Nanobody variants against PqqA binding protein

The nanobody covered a largely helical surface of PqqA binding protein, bordered by strands and loops, where hydrophobic side chains lay among polar and acidic ones. All structures and outcomes below came from a structure prediction model, not from measurement, and real binding may differ.

Target sequence: MAQQDIYQLRRGWRLQWEAIQGCHVILYPEGMVKLSTTAGAILEQVDGRQSVADIIATLQRRYPGAETLTDDVVQFIEEARSNGWLTVKEVHCG

Starting nanobody (VHH) sequence: DVQLVESGGGLVNPGGSLRLSCAASGRTSSRDTMGWFRQAPGKEREFVVAIDGNWATDDAVSLEGRFTISRDNAKNTVYLQINSLRPEDTAVYYCASARPSFFSSLREPDDYDYWGQGTLVTVSS

Predicted structure:
């Protein structure tokens, strides 16, 4: 994964806040996945326009004391991509 | 293994406040999720509030803003500030911890790996 890459949720999938559950979820055709607070904050930034590097910079401005933020964003994106929830929208130089 | 010890429970008047502590020891990490649950007599264990790592959560609040969790990583301790206490808040309060996970709400008892023995809070009626 290159930090210049731009990701988006797979088409037909969406991020939603579930007030009864008290968490964000990813809704997909056959079910849903509940998210931690940190995962929800990261996925809110995944908009098909920001690169991974942009997302990290944006979150660092919001959470200036977050020492593990870069690693968490990278790990979250990689896990979500491996699960098929994110797709690469743009690959720079290609 | 992780060991959790709650303290700070006691008898309080309605409208009063308490601060509960949960000291963690053993193989702990500042990245662990920490949560508070409570169990009133004759009821199931109920989620109160949790803190998910250090950065995506300031201090989480629950129950109409009356319950606030905070974490002191230097002391391996989390706190539950309980304000405006009501008789229905009477319960044994439990601290719980789990390894970090992106794909769990961490609002169910089964999401947590380690539990304390609990501390009793009694609000006089």
């Amino acid at each position: 994964m290159a930090q210049q890459d731009i990701y988006q949720l797979r088409r037909g999938w969406r991020l939603q806040w579930e007030a009864i559950q008290g968490c964000h979820v990813i809704l997909y055709p056959e079910g849903m996945v509940k998210l931690s607070t940190t995962a929800g904050a990261i996925l809110e930034q995944v908009d098909g326009r920001q690169s991974v590097a942009d997302i990290i910079a944006t979150l660092q401005r919001r959470y200036p004391g977050a020492e593990t933020l870069t690693d968490d964003v990278v790990q979250f994106i990689e896990e979500a991509r491996s699960n098929g929830w994110l797709t690469v929208k743009e690959v720079h130089c290609g | 293994d992780v060991q959790l010890v709650e303290s700070g429970g006691g008898l309080v008047n309605p409208g009063g406040s308490l601060r509960l502590s949960c000291a963690a020891s053993g193989r702990t990490s500042s990245r662990d999720t920490m949560g508070w649950f409570r169990q009133a007599p004759g009821k199931e264990r109920e989620f109160v509030v949790a803190i998910d790592g250090n950065w995506a959560t300031d201090d989480a609040v629950s129950l109409e803003g009356r319950f606030t969790i905070s974490r002191d990583n230097a002391k391996n301790t989390v706190y539950l500030q309980i304000n405006s206490l009501r008789p229905e808040d009477t319960a044994v309060y439990y601290c719980a911890s789990a390894r970090p996970s992106f794909f769990s709400s961490l609002r169910e008892p089964d999401d947590y790996d380690y539990w304390g023995q609990g501390t009793l809070v009694t609000v006089s009626s």

Residues were numbered sequentially along each chain, without an antibody numbering scheme. Every mutation was made in the nanobody, and each variant was compared with the template, meaning the best design up to that point, initially the starting sequence.

(1) Asp52Gly, in CDR2, greatly decreased predicted affinity. The aspartate had hydrogen-bonded to target Ser36 and Thr38 and to the backbone of Thr37 and Thr38, at the start of a helix. The variant could not be placed reliably on the target. Carboxylates suit the exposed backbone amides of a helix start, so an anchor was probably lost, although glycine's flexibility may also have contributed.

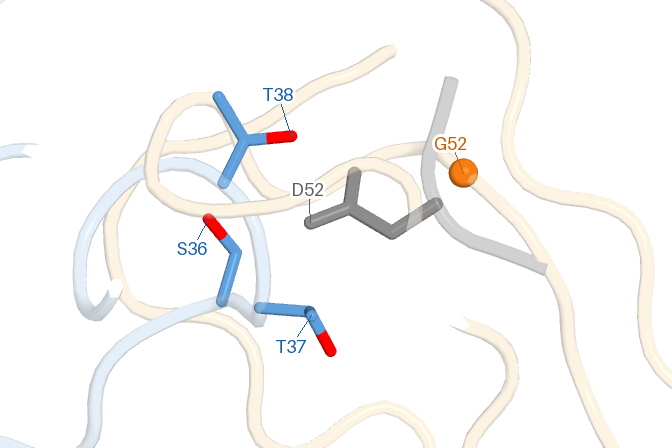
Asp52Gly laid onto the template's pose near target Ser36, Thr37 and Thr38, with the old side chain in gray, the new residue in orange and target residues in blue. Only one of the repeated predictions is pictured each time, with dashes for its possible hydrogen bonds; the text follows the consensus of the predictions, so the two can differ.

(2) Arg107Pro, in CDR3, underperformed severely in silico. Arginine had only rested against target Gly22, yet the variant had no dependable binding pose. That modest contact hardly explained the result; proline, which restricts the backbone and lacks an amide hydrogen, may have distorted the loop.

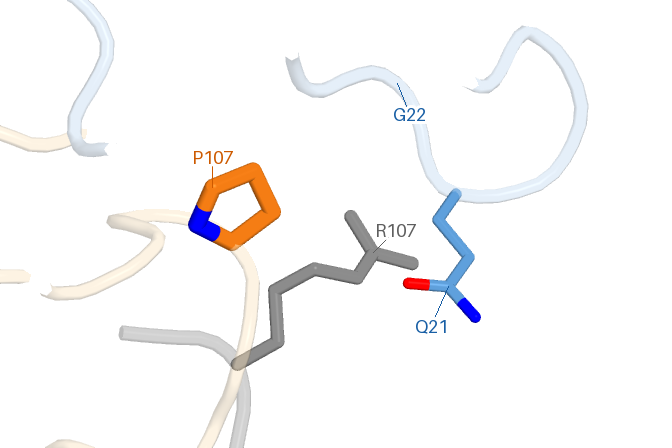
Arg107Pro beside target Gln21 and Gly22.

(3) Phe102Leu, in CDR3, gave a poorer predicted binder. Phenylalanine had lain against target Ala39, Asp72, Gln75, Phe76 and Glu79, with a backbone hydrogen bond to Ser36. Leucine reached only Thr38 and Phe76 and lost that bond, suggesting a poorer fit between the helices. Neighboring contacts shifted, and a new salt bridge from nanobody Glu108 to target Lys34 did not compensate.

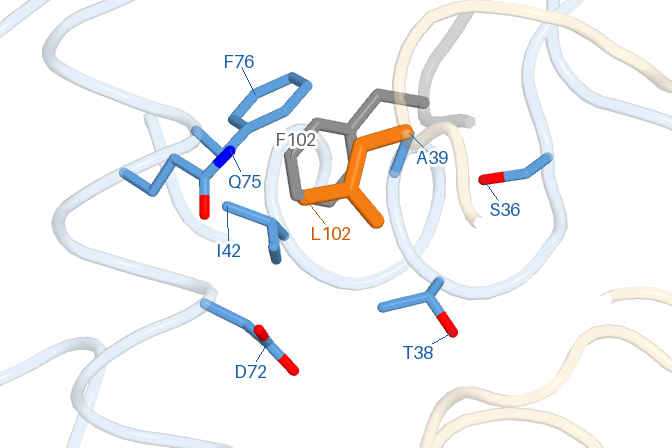
Phe102Leu among target Ser36, Ala39, Asp72, Gln75 and Phe76.

(4) With Trp55Asn, in CDR2, predicted affinity fell sharply. Tryptophan had occupied a pocket formed by target Thr38, Ile42, Leu59, Tyr63, Ala66 and Leu69, while contacting and hydrogen-bonding to Asp72. The variant's position on the target was uncertain. A small polar amide presumably could not fill this mostly hydrophobic space.

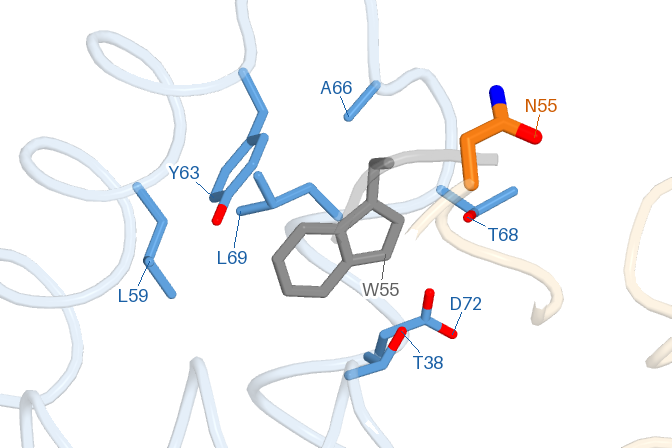
Trp55Asn laid onto the template's pose near target Thr38, Leu59, Tyr63, Leu69 and Asp72.

(5) Phe103Leu, in CDR3, left predicted affinity essentially unchanged. The ring had touched target Val33, Leu35, Phe76, Glu79 and Trp85, whereas leucine kept only Trp85. Elsewhere, nanobody Arg31 gained a salt bridge to target Asp71. Either this offset the loss or the extra packing mattered little, and the template was retained.

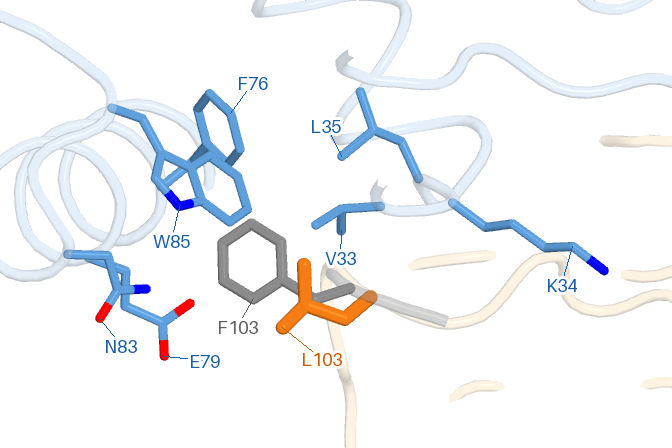
Phe103Leu near target Val33, Leu35, Phe76, Glu79 and Trp85.

(6) Phe102Asn underperformed the template in silico. Asparagine kept contact with target Ala39 and Phe76 and hydrogen-bonded to Glu79, but lost Asp72, Gln75 and the backbone bond to Ser36. Nanobody Arg31, Trp55 and Ala56 also shed contacts. A polar bond appeared to be an inadequate substitute for the ring's broad packing.

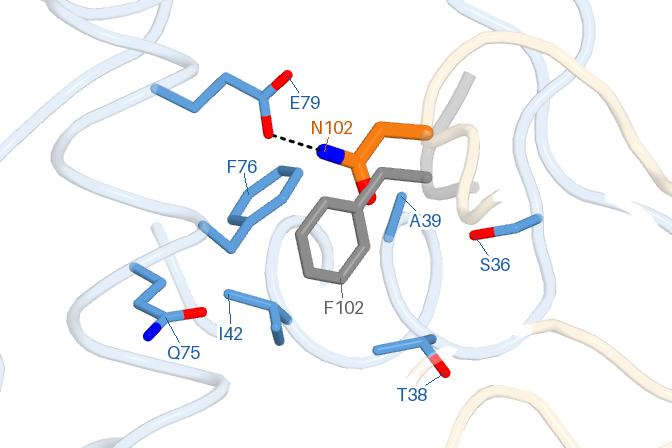
Phe102Asn near target Ser36, Ala39, Phe76 and Glu79.

(7) Arg107Leu performed on a par with the template in silico and was not adopted. Leucine leaned on target Cys23 instead of Gly22, and target Thr37 was now met by nanobody Thr57 rather than Ala56. The positive charge thus seemed dispensable, supporting a backbone explanation for the proline result.

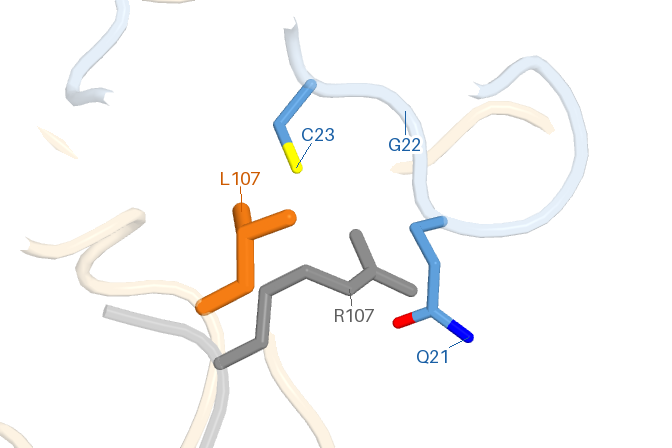
Arg107Leu beside target Gln21, Gly22 and Cys23.

(8) Ser104Asn, in CDR3, made no appreciable difference to predicted affinity and was set aside. Serine had formed backbone-to-backbone hydrogen bonds with target Lys34 and Ser36; asparagine kept the one to Lys34. Because this pairing used the main chain, side-chain identity probably mattered little.

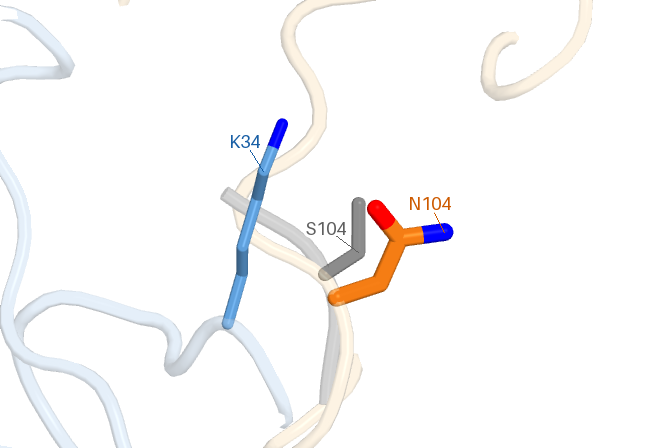
Ser104Asn beside target Lys34.

(9) Predicted affinity decreased with Phe102Ser. Serine preserved the backbone bond to target Ser36 but, of the ring's packing partners, touched only Phe76. Neighboring nanobody Phe103 also lost target Leu35 and Phe76. The backbone bond alone was apparently insufficient without a side chain to fill the site.

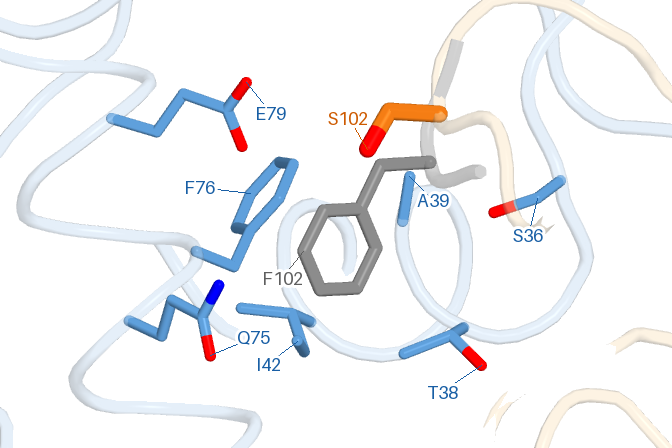
Phe102Ser near target Ser36, Ala39 and Phe76.

(10) Phe102Met was a poorer predicted binder than the template. Methionine retained the backbone bond to target Ser36 and the contacts with Ala39, Asp72 and Phe76, and added Ile42, but no longer reached Gln75 or Glu79. Together with the leucine, asparagine and serine variants, this suggested that the site preferred a broad, flat ring and that hydrophobicity alone was not enough.

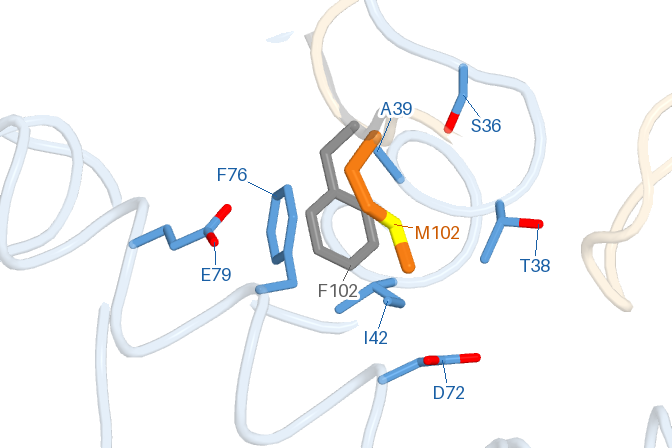
Phe102Met among target Ala39, Ile42, Asp72, Phe76 and Glu79.

(11) Ser105Tyr, in CDR3, lowered predicted affinity. Tyrosine kept serine's contacts with target Cys23 and Lys34 and added packing and a hydrogen bond to Gln21. Nanobody Arg107 gained a bond to the backbone of target Gly22, while nanobody Phe103 lost target Val33. These contacts did not readily explain the decline, though the larger ring may have strained the loop's fit.

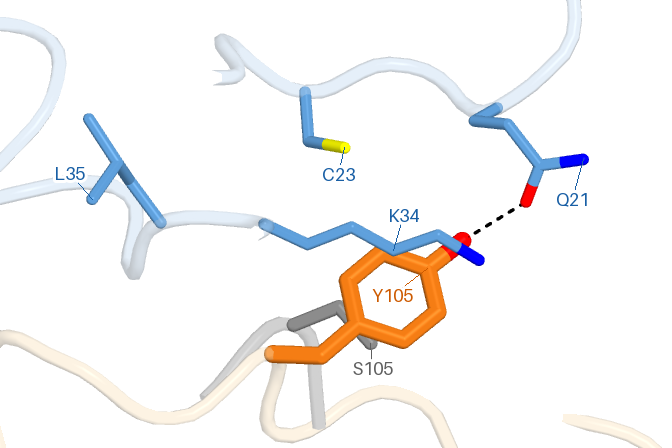
Ser105Tyr near target Gln21, Cys23 and Lys34.

(12) Trp55Thr produced a much poorer predicted binder. As with asparagine, no trustworthy pose emerged. Threonine was presumably too short to replace the indole, both in its packing against target Tyr63 and Leu69 and in its hydrogen bond to Asp72.

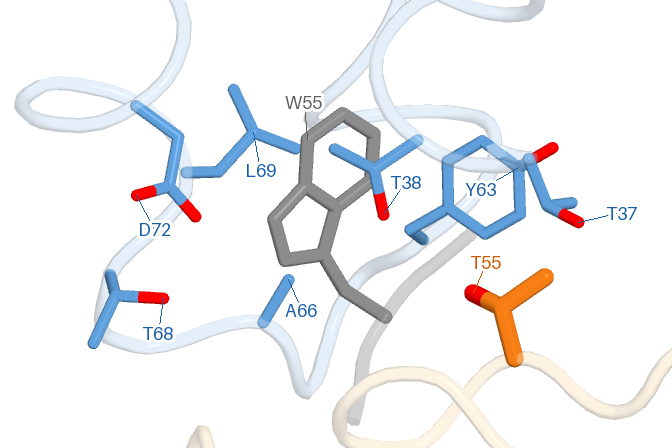
Trp55Thr laid onto the template's pose near target Thr38, Tyr63, Leu69 and Asp72.

(13) Ser104Val roughly matched the template in silico and was not kept. Valine retained the backbone bond to target Ser36 and lost that to Lys34, the reverse of asparagine. Tolerance of both polar and nonpolar replacements again pointed to a main-chain role.

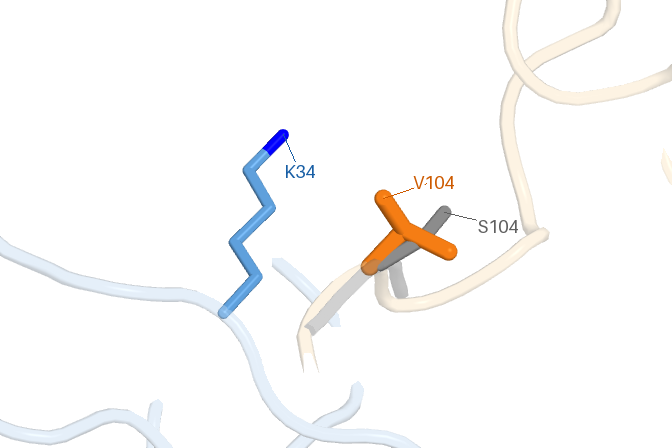
Ser104Val beside target Lys34.

(14) Asn54Asp, in CDR2, increased predicted affinity and became the template. Asparagine had made no persistent target contact. Aspartate settled against target Ala66 and hydrogen-bonded to the backbone of Glu67 and Thr68, where a loop led into a helix. Accepting bonds from these amides probably outweighed repulsion from the nearby Glu67 side chain. Elsewhere, nanobody Arg107 gained a bond to the backbone of target Gly22, and nanobody Phe102 lost target Asp72.

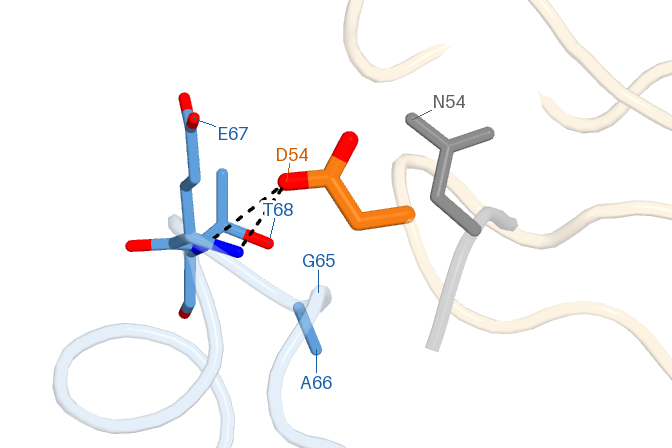
Asn54Asp beside target Gly65, Ala66, Glu67 and Thr68.

(15) Asp54Val underperformed the new template in silico, so aspartate stayed. Valine removed the charge repulsion but could not bond to the backbone of target Glu67 and Thr68, and only grazed Thr38, Thr68 and Asp72. Added contacts from nanobody Trp55, Ser101 and Phe102 did not make up the difference, consistent with the carboxylate's bonds being the useful feature.

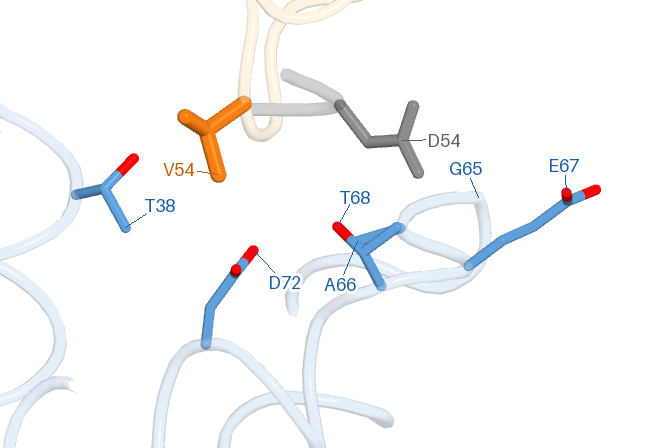
Asp54Val near target Thr38, Glu67, Thr68 and Asp72.

(16) Asp58Asn, in CDR2, outperformed the template in silico and was carried forward together with Asn54Asp. Aspartate had no lasting target contact, whereas asparagine hydrogen-bonded to the backbone of target Gly22 and both bonded to and packed against Thr37. Unlike a carboxylate, an amide can donate a hydrogen bond to a backbone carbonyl, which may explain the gain. Relative to the template, nanobody Asp52 also gained a bond to the backbone of target Thr37, and nanobody Ser101 a backbone bond with target Ser36.

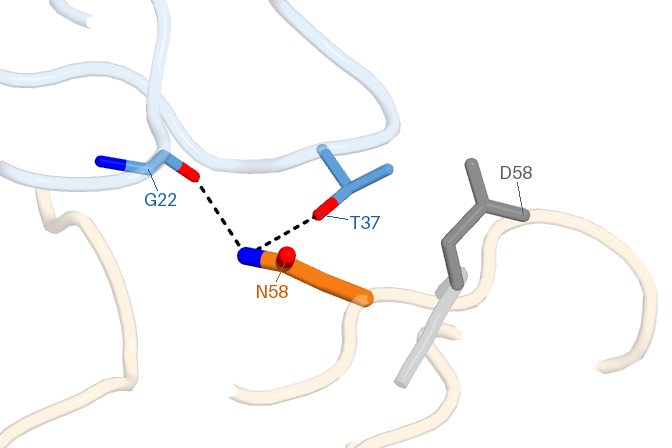
Asp58Asn near target Gly22 and Thr37.

(17) Asn58Leu decreased predicted affinity, and asparagine was retained. Leucine merely brushed target Thr37 and could form neither of the amide's hydrogen bonds. The bonds just gained by nanobody Asp52 and Ser101 also disappeared. Asparagine's advantage therefore seemed to come from hydrogen bonding rather than simply from removal of a charge.

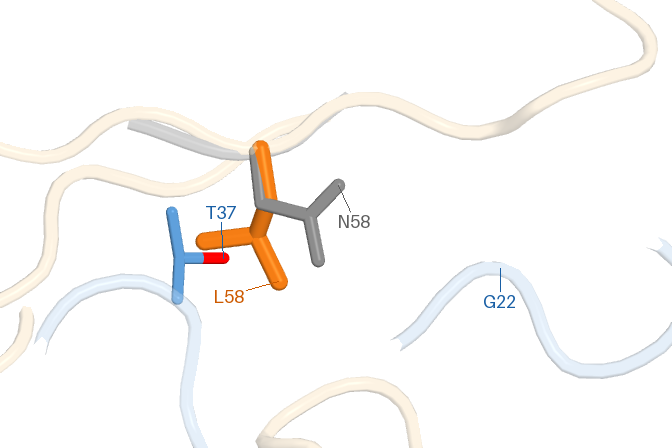
Asn58Leu near target Gly22 and Thr37.

The best design overall was variant 16, carrying Asn54Asp and Asp58Asn. It was a far better predicted binder than the starting nanobody, and its interface was modelled with confidence.

Final nanobody sequence: DVQLVESGGGLVNPGGSLRLSCAASGRTSSRDTMGWFRQAPGKEREFVVAIDGDWATNDAVSLEGRFTISRDNAKNTVYLQINSLRPEDTAVYYCASARPSFFSSLREPDDYDYWGQGTLVTVSS

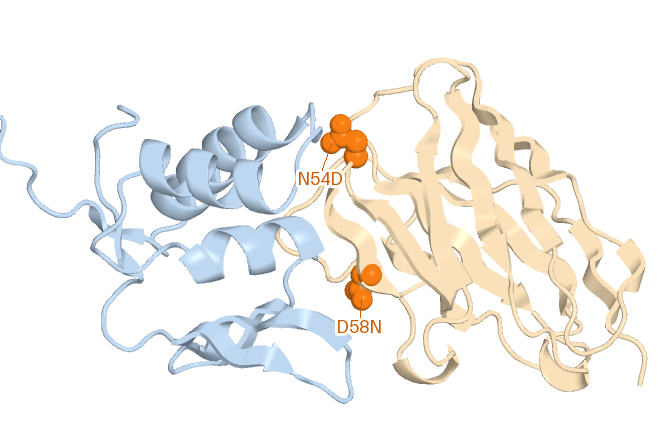
The final complex, with the target in pale blue, the nanobody in pale orange and the side chains that differ from the start as orange spheres.

Against this target, the predictions favored large aromatic side chains at two nanobody positions: Trp55, in the pocket by target Tyr63 and Leu69 with a hydrogen bond to Asp72, and Phe102, against target Ala39, Gln75, Phe76 and Glu79. Around these, they favored short polar side chains matched to the target backbone: Asp52 at target Thr37 and Thr38, Asp54 at target Glu67 and Thr68, and Asn58 between target Gly22 and Thr37. Nanobody positions 103 and 107 tolerated leucine, and position 104 tolerated asparagine or valine, without predicted gain. The predictions argued against glycine at 52, small polar residues at 55, nonaromatic replacements at 102, aliphatic residues at 54 or 58, tyrosine at 105 and proline at 107.